The binder, a nanobody, covers a patch of a bacterial ABM domain-containing protein where the end of a helix runs into a strand and a loop, with parts of neighbouring strands alongside. The patch mixes hydrophobic side chains, charged groups and exposed backbone. All structures and outcomes here are computed, and none has been tested in the laboratory.

Target: MIARIWRASATPEGADGYERHFTGAVLPSLRGVAGHRGAYLLRRDADGRVEIEVMTLWDSMDAIRRFAGDDPATAVVEPAARAVLLGYDTTVTHHTVSVSHGDLQ

Starting nanobody: QVQLQESGGGLVQAGGSLRLSCAASRSLDENYLINWYRQPPGMQRELVATINYYDIIAYADSVKGRFTISRDRARNTVYLQMNSLKPEDTGVYYCNAVYFGGPGGPWKDYWGQGTQVTVSS

Co-folded model of the target and the binder:
């Protein structure tokens, strides 16, 4: 299993807007992608801003390529997300999940 | 590599105005976030204002309505217009650029050397 990690920064209002975008557009686009296993949207208040981290879980890099295309390290950042964010990763990181514990979904 | 040079600091009486400038050594594209920070005497550095390539702007609550961040893309310069200054605004003001377009890992920070702002009562 592979974790795909993407980070962003927003105003508090922008973070709420991103969360609406995530639930309204991103999650539906992930639903039905073969090999997609889960997603987490994490938020942290940081000095007058909100730091965002999105972790998506996948069976394989091939599953990720079906979502992200031929260069999977390139972040998929739709115009609606760019409209509400201060800054964001243009490249993402992929991590082998070497240990997992619990039933979170 | 990005180098940042602040200017425009000085001594001003309460209620006065200053404009700070931050000149970048080169054009900064959509993968940069530009910040103004300040460090009051004996305190930690705090975020004051933020602007990105698309002119999305954020201010600390303590400066909203008094400070305005802006940019001149042709001159690679970001400004902080500070109006209605208070003694509490005293500190060293730093320009900061954050590059978020690189390969995975932490975003890269670039800092100017700072400019002193002193607001007398």
């Amino acid at each position: 299993m592979i974790a795909r990690i993407w980070r962003a920064s927003a105003t508090p209002e922008g973070a709420d807007g991103y969360e609406r975008h995530f639930t309204g557009a991103v999650l539906p686009s992930l639903r039905g992608v073969a090999g997609h296993r889960g997603a987490y949207l994490l938020r942290r208040d940081a000095d007058g801003r909100v730091e965002i981290e999105v972790m998506t879980l996948w069976d394989s890099m091939d599953a990720i390529r079906r979502f992200a295309g031929d260069d999977p390290a390139t972040a998929v950042v739709e115009p609606a997300a760019r409209a509400v964010l201060l800054g964001y990763d243009t490249t993402v990181t992929h991590h082998t999940v070497s240990v997992s514990h619990g039933d979170l979904q | 590599q990005v180098q940042l040079q602040e200017s425009g600091g000085g001594l001003v009486q309460a209620g006065g105005s200053l404009r700070l400038s931050c000149a970048a050594s080169r054009s900064l594209d959509e993968n940069y976030l530009i910040n103004w920070y300040r460090q009051p005497p004996g305190m930690q550095r705090e975020l004051v204002a933020t602007i990105n390539y698309y002119d999305i702007i954020a201010y600390a609550d303590s400066v909203k309505g008094r400070f305005t961040i802006s940019r001149d893309r042709a001159r690679n310069t970001v400004y902080l217009q500070m109006n209605s200054l208070k003694p509490e605004d005293t500190g060293v003001y730093y320009c900061n650029a954050v590059y978020f377009g690189g390969p995975g890992g932490p975003w890269k920070d670039y800092w100017g050397q700072g400019t002193q702002v002193t607001v007398s009562s």

Numbering runs sequentially along each chain, without an antibody scheme. Edits are always in the binder. Each variant is built on and compared with the baseline, the best design up to that point.

## Variant 1: P103V

Problem: Pro103 in CDR3 only grazes target Thr91. What does P103V do?

Solution: The edit is predicted to be harmless, with no real gain, so the baseline stays. Valine packs against Thr91, but this peripheral contact apparently adds little.

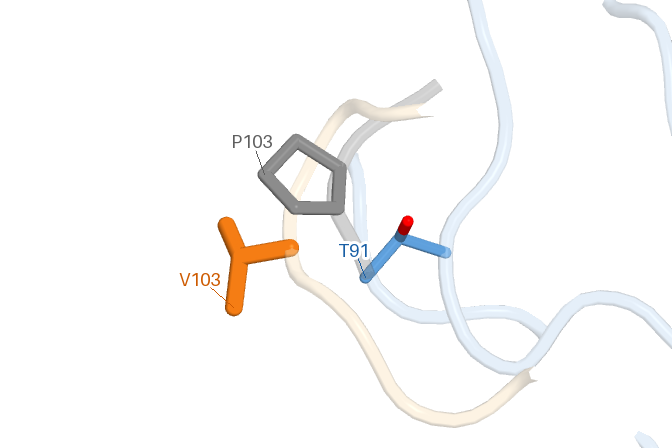
P103V beside target Thr91, with the old side chain gray, the new one orange and target residues blue. Throughout, dashed lines are the polar contacts of just the one model drawn; a bond that most other predictions lack is treated as absent in the text.

## Variant 2: L33G

Problem: Leu33 in CDR1 rests on target Leu86. How does L33G fare?

Solution: It is predicted to be very harmful. No reliable pose emerges, probably because glycine removes hydrophobic cover from Leu86 and loosens the loop.

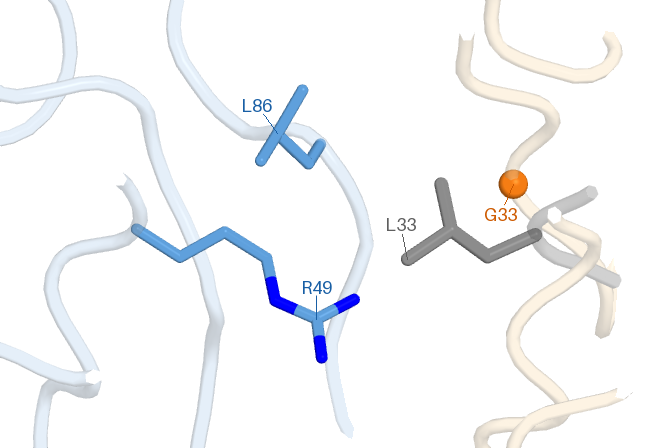
L33G with target Arg49 and Leu86.

## Variant 3: T50Y/Y53F/Y54N

Problem: In CDR2, Thr50 packs against target Leu86, while Tyr53 and Tyr54 make no lasting contact. What follows from T50Y/Y53F/Y54N?

Solution: The calculation favors the trio, which becomes the baseline. Tyr50 spans target Arg49 and Leu86, Phe53 meets Tyr88, and Asn54 hydrogen-bonds to the Arg82 backbone. Binder Asn31 and Asn35 gain hydrogen bonds and Phe100 reaches target Ser9, while binder Leu47 and Trp107 give up some packing. Broader coverage may explain the gain, though no single edit can be credited.

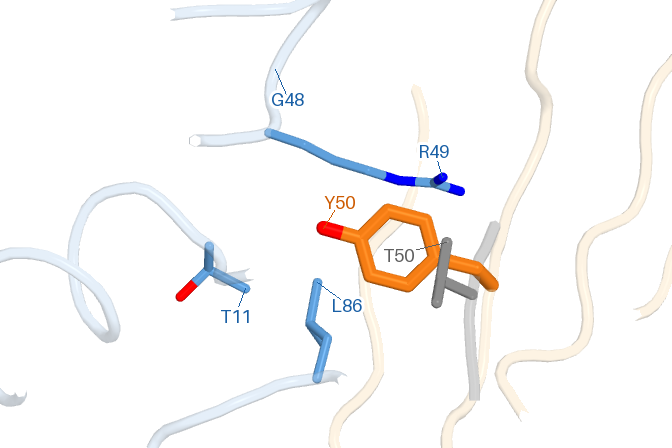
T50Y with target Thr11, Gly48, Arg49 and Leu86.

## Variant 4: G101Y

Problem: Gly101 in CDR3 brushes target Thr90. What is the effect of G101Y?

Solution: The result is computed to be strongly unfavorable, with no dependable pose. The turn may need glycine's flexibility or lack room for a side chain.

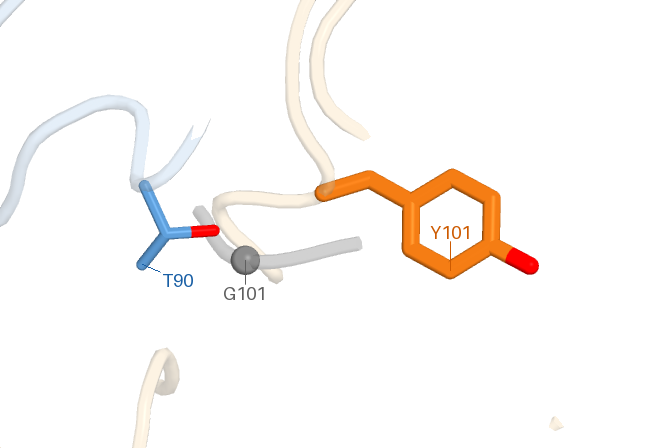
G101Y beside target Thr90.

## Variant 5: N35S/Y50W

Problem: Asn35 in CDR1 hydrogen-bonds to target Arg49, and Tyr50 lies against Arg49 and Leu86. How does N35S/Y50W compare?

Solution: The calculation strongly disfavors it. Trp50 keeps both contacts and binder Phe100 gains one with Leu86, but Ser35 loses touch with the target. Serine may be too short to reach Arg49, or tryptophan may fit poorly.

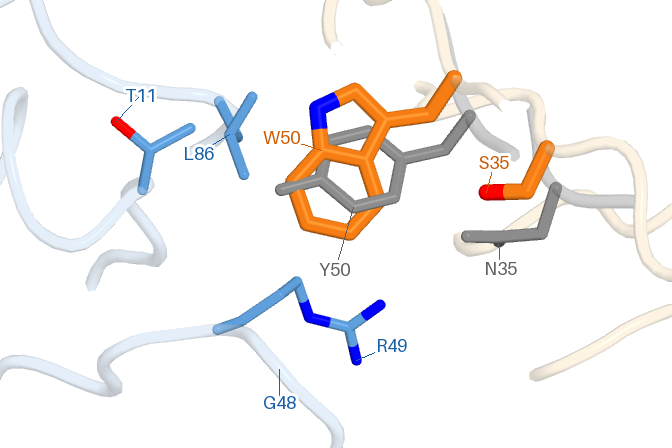
N35S/Y50W with target Thr11, Gly48, Arg49 and Leu86.

## Variant 6: Y99D

Problem: Tyr99 in CDR3 has no stable target contact. Does Y99D matter?

Solution: It is predicted to be helpful and is carried forward. Asp99 makes no stable contact either, so contacts do not explain the gain. Loop shape or overall charge might.

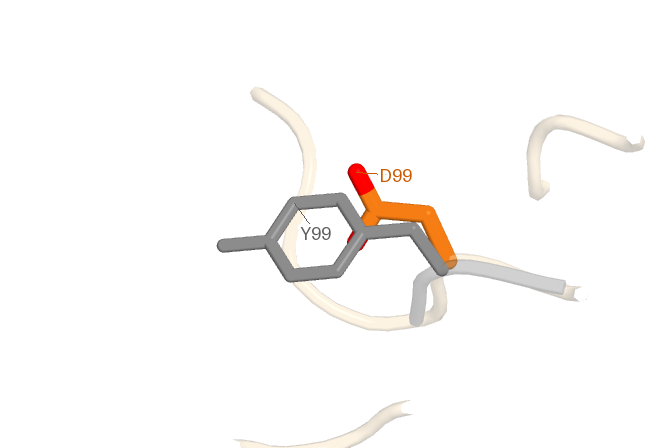
Y99D, with no target residue close enough to draw.

## Variant 7: Y32W/F100T/G105Y

Problem: Tyr32 in CDR1 grazes target Leu86. In CDR3, Phe100 covers target Ser9, Gly87 and Tyr88, and the Gly105 backbone hydrogen-bonds to Arg7. What does Y32W/F100T/G105Y do?

Solution: This set is predicted to be very harmful, and the model cannot place the binder confidently. Losing the flat ring at 100 or crowding the loop at 105 could be responsible, and Trp32 may contribute.

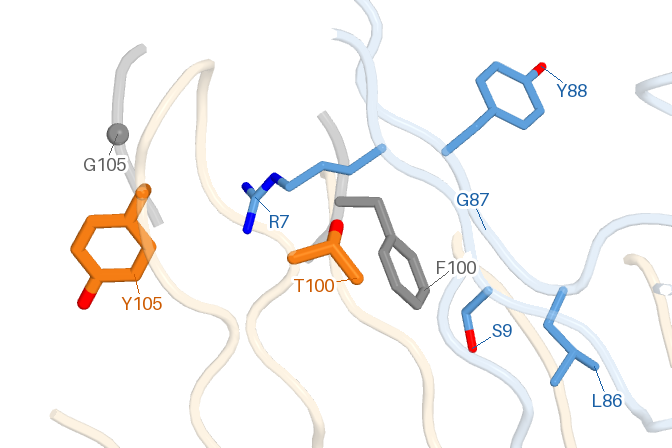
F100T and G105Y with target Arg7, Ser9 and Leu86 to Tyr88.

## Variant 8: N31K

Problem: Asn31 in CDR1 hydrogen-bonds to the backbone of target Tyr88. What happens with N31K?

Solution: The edit is computed to be highly unfavorable. Lys31 holds no lasting contact, suggesting that a long, flexible amine cannot replace a short amide placed against the strand.

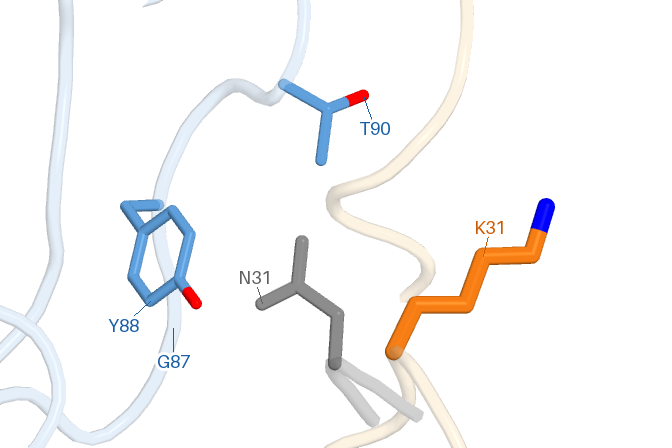
N31K with target Gly87, Tyr88 and Thr90.

## Variant 9: Y50T/I56R/G101T

Problem: Tyr50 now touches target Thr11, Arg49 and Leu86, Ile56 in CDR2 packs against Leu86, and the Gly101 backbone bonds to Thr90. How does Y50T/I56R/G101T fare?

Solution: It is heavily disfavored by the calculation and yields no trustworthy pose. Two edits plausibly thin the hydrophobic cover on Leu86, while the third may stiffen the CDR3 turn.

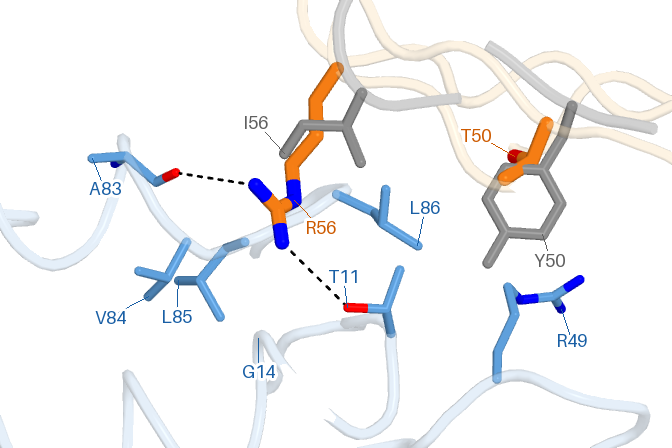
Y50T and I56R with target Thr11, Arg49, Val84 and Leu86.

## Variant 10: L33F

Problem: Leu33 sits against target Arg49 and Leu86. What does L33F bring?

Solution: The swap is predicted to be very harmful, leaving the pose uncertain. Since glycine also fares badly here, the space seems to suit leucine's size and shape.

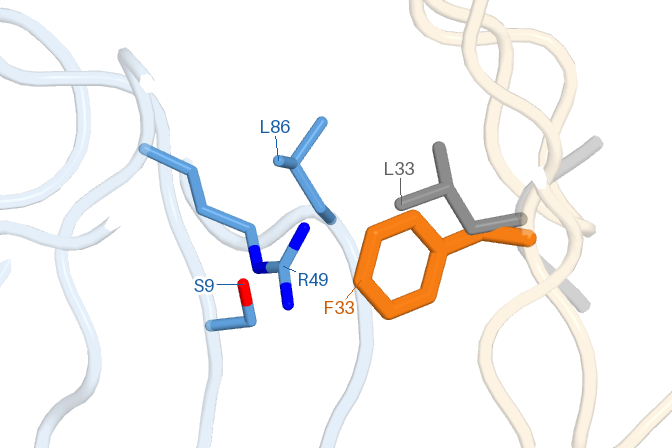
L33F with target Ser9, Arg49 and Leu86.

## Variant 11: Y32V/N52Q

Problem: Tyr32 skims target Leu86. Asn52 in CDR2 packs against Leu86 and hydrogen-bonds to the backbone of Leu85 and Leu86. What comes of Y32V/N52Q?

Solution: The pair is computed to be strongly unfavorable, and no convincing complex forms. Glutamine's extra carbon may push the amide out of register, although Val32 could also undermine CDR1.

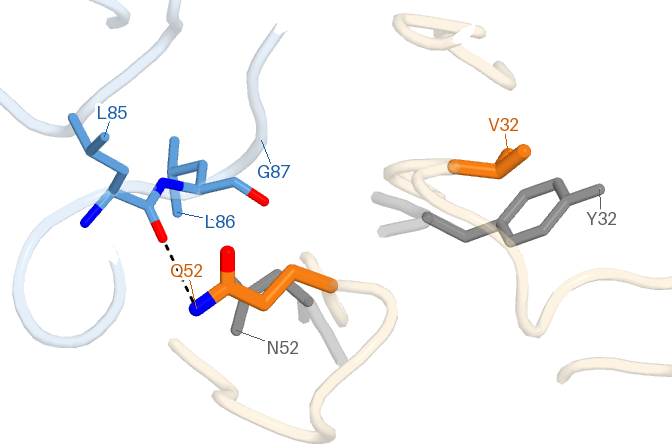
Y32V/N52Q with target Leu85, Leu86 and Gly87.

## Variant 12: V98E/P103G

Problem: Neither Val98 nor Pro103 in CDR3 holds a steady contact in this baseline. What does V98E/P103G change?

Solution: The pair is predicted to be helpful and becomes the baseline. Glu98 forms a salt bridge with target Arg49, and Gly103 lightly touches Arg7, Asp89, Thr91 and Thr93. Binder Asn31 and Phe53 gain packing on Tyr88, and Ile56 on Val84, while binder Leu33, Tyr50 and Gly101 each lose a contact. Charge pairing is an attractive explanation, but a more flexible loop may share the credit.

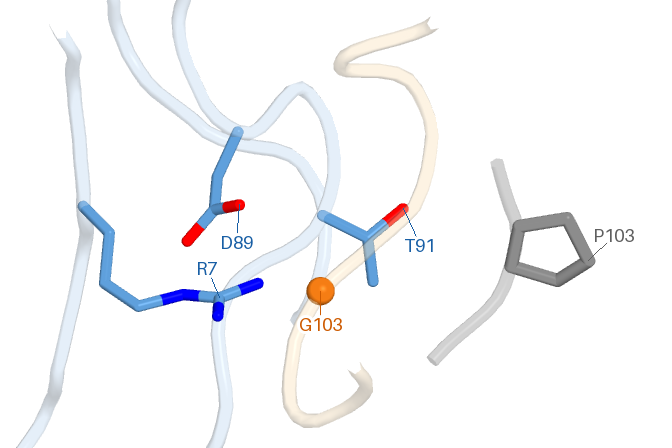
P103G with target Arg7, Asp89 and Thr91, the old binder laid onto the new pose.

## Variant 13: N31F/Y50T/I56L

Problem: Asn31 bonds to and packs against target Tyr88, Tyr50 contacts Leu86, and Ile56 covers Val84 and Leu86. How does N31F/Y50T/I56L compare?

Solution: The calculation strongly disfavors it and finds no reliable pose. Phenylalanine cannot make the side-chain hydrogen bond, and the other edits may disturb the fit around Leu86.

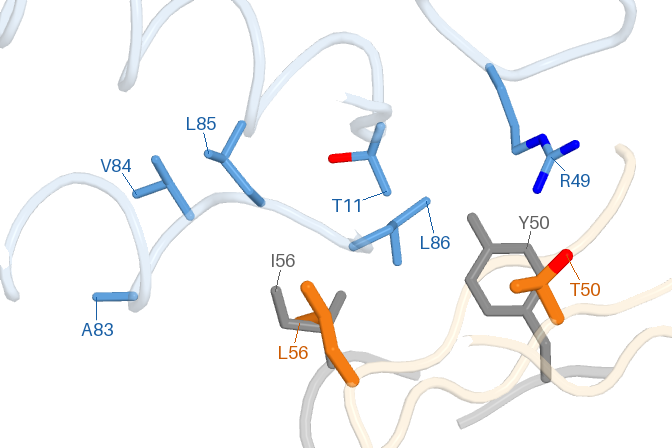
Y50T and I56L with target Thr11, Arg49, Val84 and Leu86.

## Variant 14: Y50T/F100L

Problem: Tyr50 leans on target Leu86, and Phe100 on Ser9, Gly87 and Tyr88. What is the effect of Y50T/F100L?

Solution: It is predicted to be very harmful, with the binder's placement unresolved. Both edits remove an aromatic ring, probably leaving gaps. The starting design does dock with Thr50, so that residue alone need not prevent a pose.

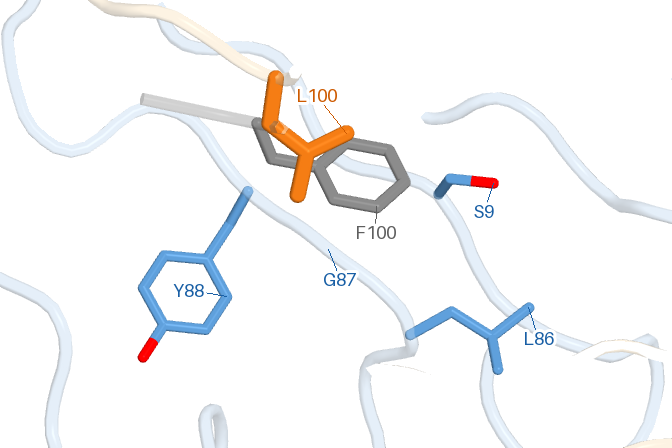
F100L with target Ser9, Leu86, Gly87 and Tyr88.

## Variant 15: I57T

Problem: Ile57 in CDR2 makes no lasting target contact. Does I57T matter?

Solution: The edit is predicted to be harmless but no better, and is not kept. Thr57 also stays clear of the target, which likely explains the tolerance.

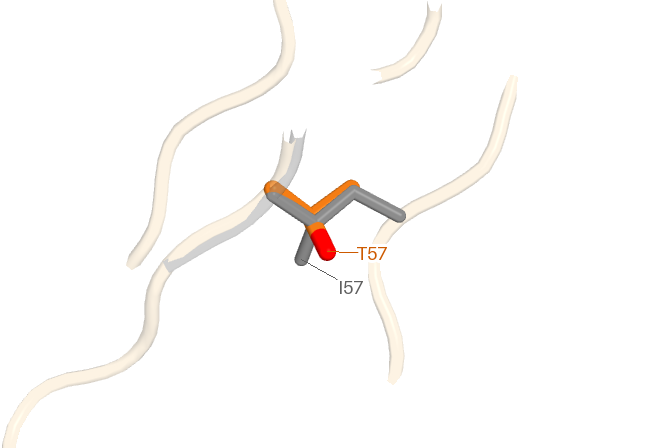
I57T, with no target residue near enough to draw.

## Variant 16: F53Y/I56R

Problem: Phe53 packs against target Tyr88, and Ile56 against Val84 and Leu86. What does F53Y/I56R do?

Solution: The outcome is computed to be highly unfavorable. Tyr53 bonds to the backbone of target Arg82 and Leu85 and touches Leu86 and Tyr88, while Arg56 bonds to the Ala83 backbone. However, the packing at 56 disappears, as do binder Asn52's packing on Leu86 and Asn54's bond to Arg82. The new hydrogen bonds apparently cannot repay these losses.

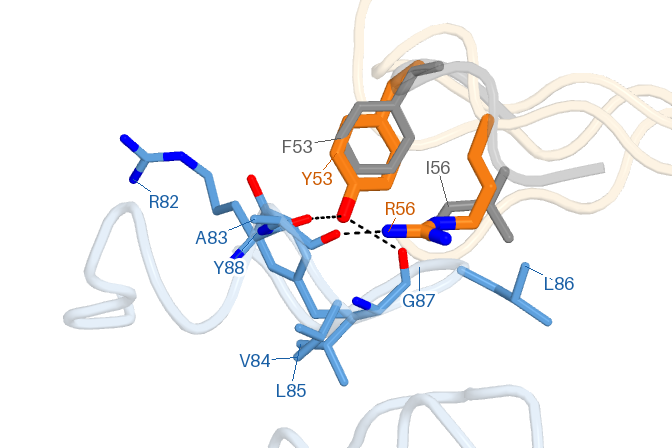
F53Y/I56R with target Arg82 to Tyr88.

## Variant 17: F53Y

Problem: Phe53 rests on target Tyr88. How does F53Y fare alone?

Solution: It is computed to be neutral, and the baseline stands. Tyr53 keeps that contact, packs against target Arg82 and bonds to the backbone of Arg82 and Leu85, while binder Asn54 switches its bond from Arg82 to Ala83. This points to Arg56 as the main liability in the previous variant.

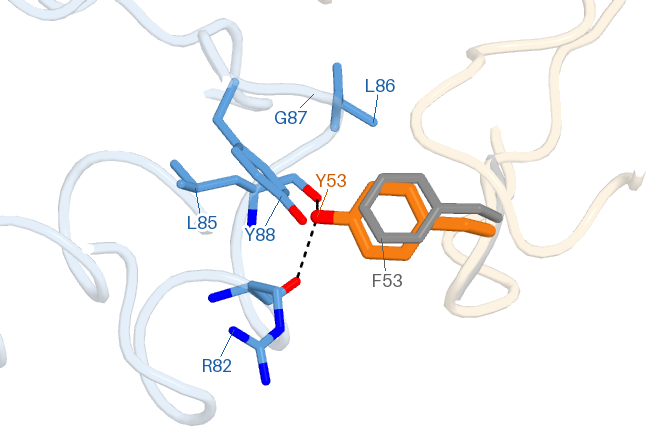
F53Y with target Arg82 and Leu85 to Tyr88.

## Variant 18: I56Q

Problem: Ile56 covers target Val84 and Leu86. What follows from I56Q?

Solution: The calculation disfavors it. Like arginine, glutamine trades that packing for a bond to the Ala83 backbone, and binder Asn52 and Asn54 lose the same contacts as they do in variant 16. This hydrophobic spot seems to suit a nonpolar partner.

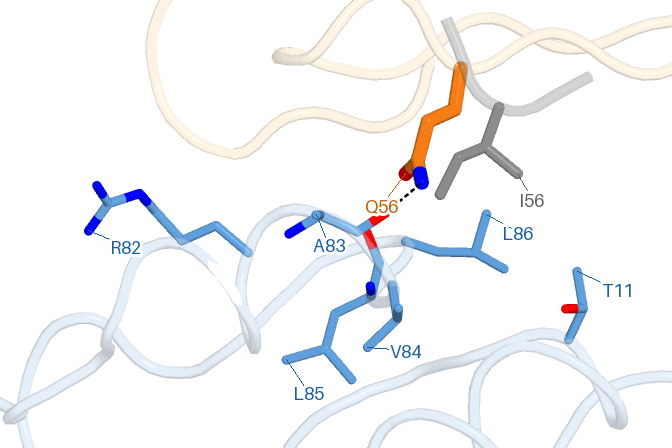
I56Q with target Thr11 and Arg82 to Leu86.

## What this target wants

The best design carries T50Y/Y53F/Y54N/V98E/Y99D/P103G. The calculation favors it over the start by a large margin and models its interface with confidence.

Final nanobody: QVQLQESGGGLVQAGGSLRLSCAASRSLDENYLINWYRQPPGMQRELVAYINFNDIIAYADSVKGRFTISRDRARNTVYLQMNSLKPEDTGVYYCNAEDFGGGGGPWKDYWGQGTQVTVSS

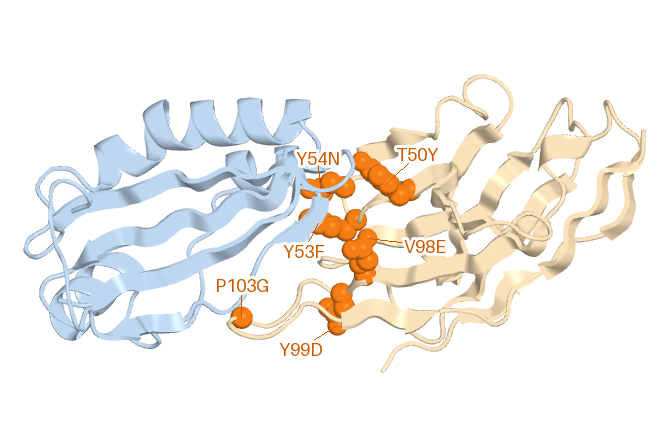
The whole final complex, with the target pale blue, the binder pale orange and side chains that differ from the start as orange spheres.

The predictions favor a snug hydrophobic collar around target Leu86, formed by binder Leu33, Tyr50 and Ile56. They favor aromatic rings along the strands: binder Phe100 over target Ser9, Gly87 and Tyr88, phenylalanine or tyrosine at 53 against Tyr88, and Trp107 over Arg7 to Ser9, with a hydrogen bond to Asp89.

Short amides suit the exposed target backbone, with binder Asn31 at Tyr88, Asn52 at Leu85 and Leu86, and Asn54 at Arg82. Target Arg49 takes a hydrogen bond from binder Asn35 and a salt bridge from Glu98. The favored CDR3 also has aspartate at 99 and glycines at 101, 103 and 105, the last bonding to target Arg7. Several of these preferences rest only on combined edits or modelled contacts.

The predictions argue against glycine or phenylalanine at binder position 33, lysine at 31, bulk at 101 and polar side chains at 56. Extra hydrogen bonds are not expected to strengthen binding when they cost the packing around target Leu86.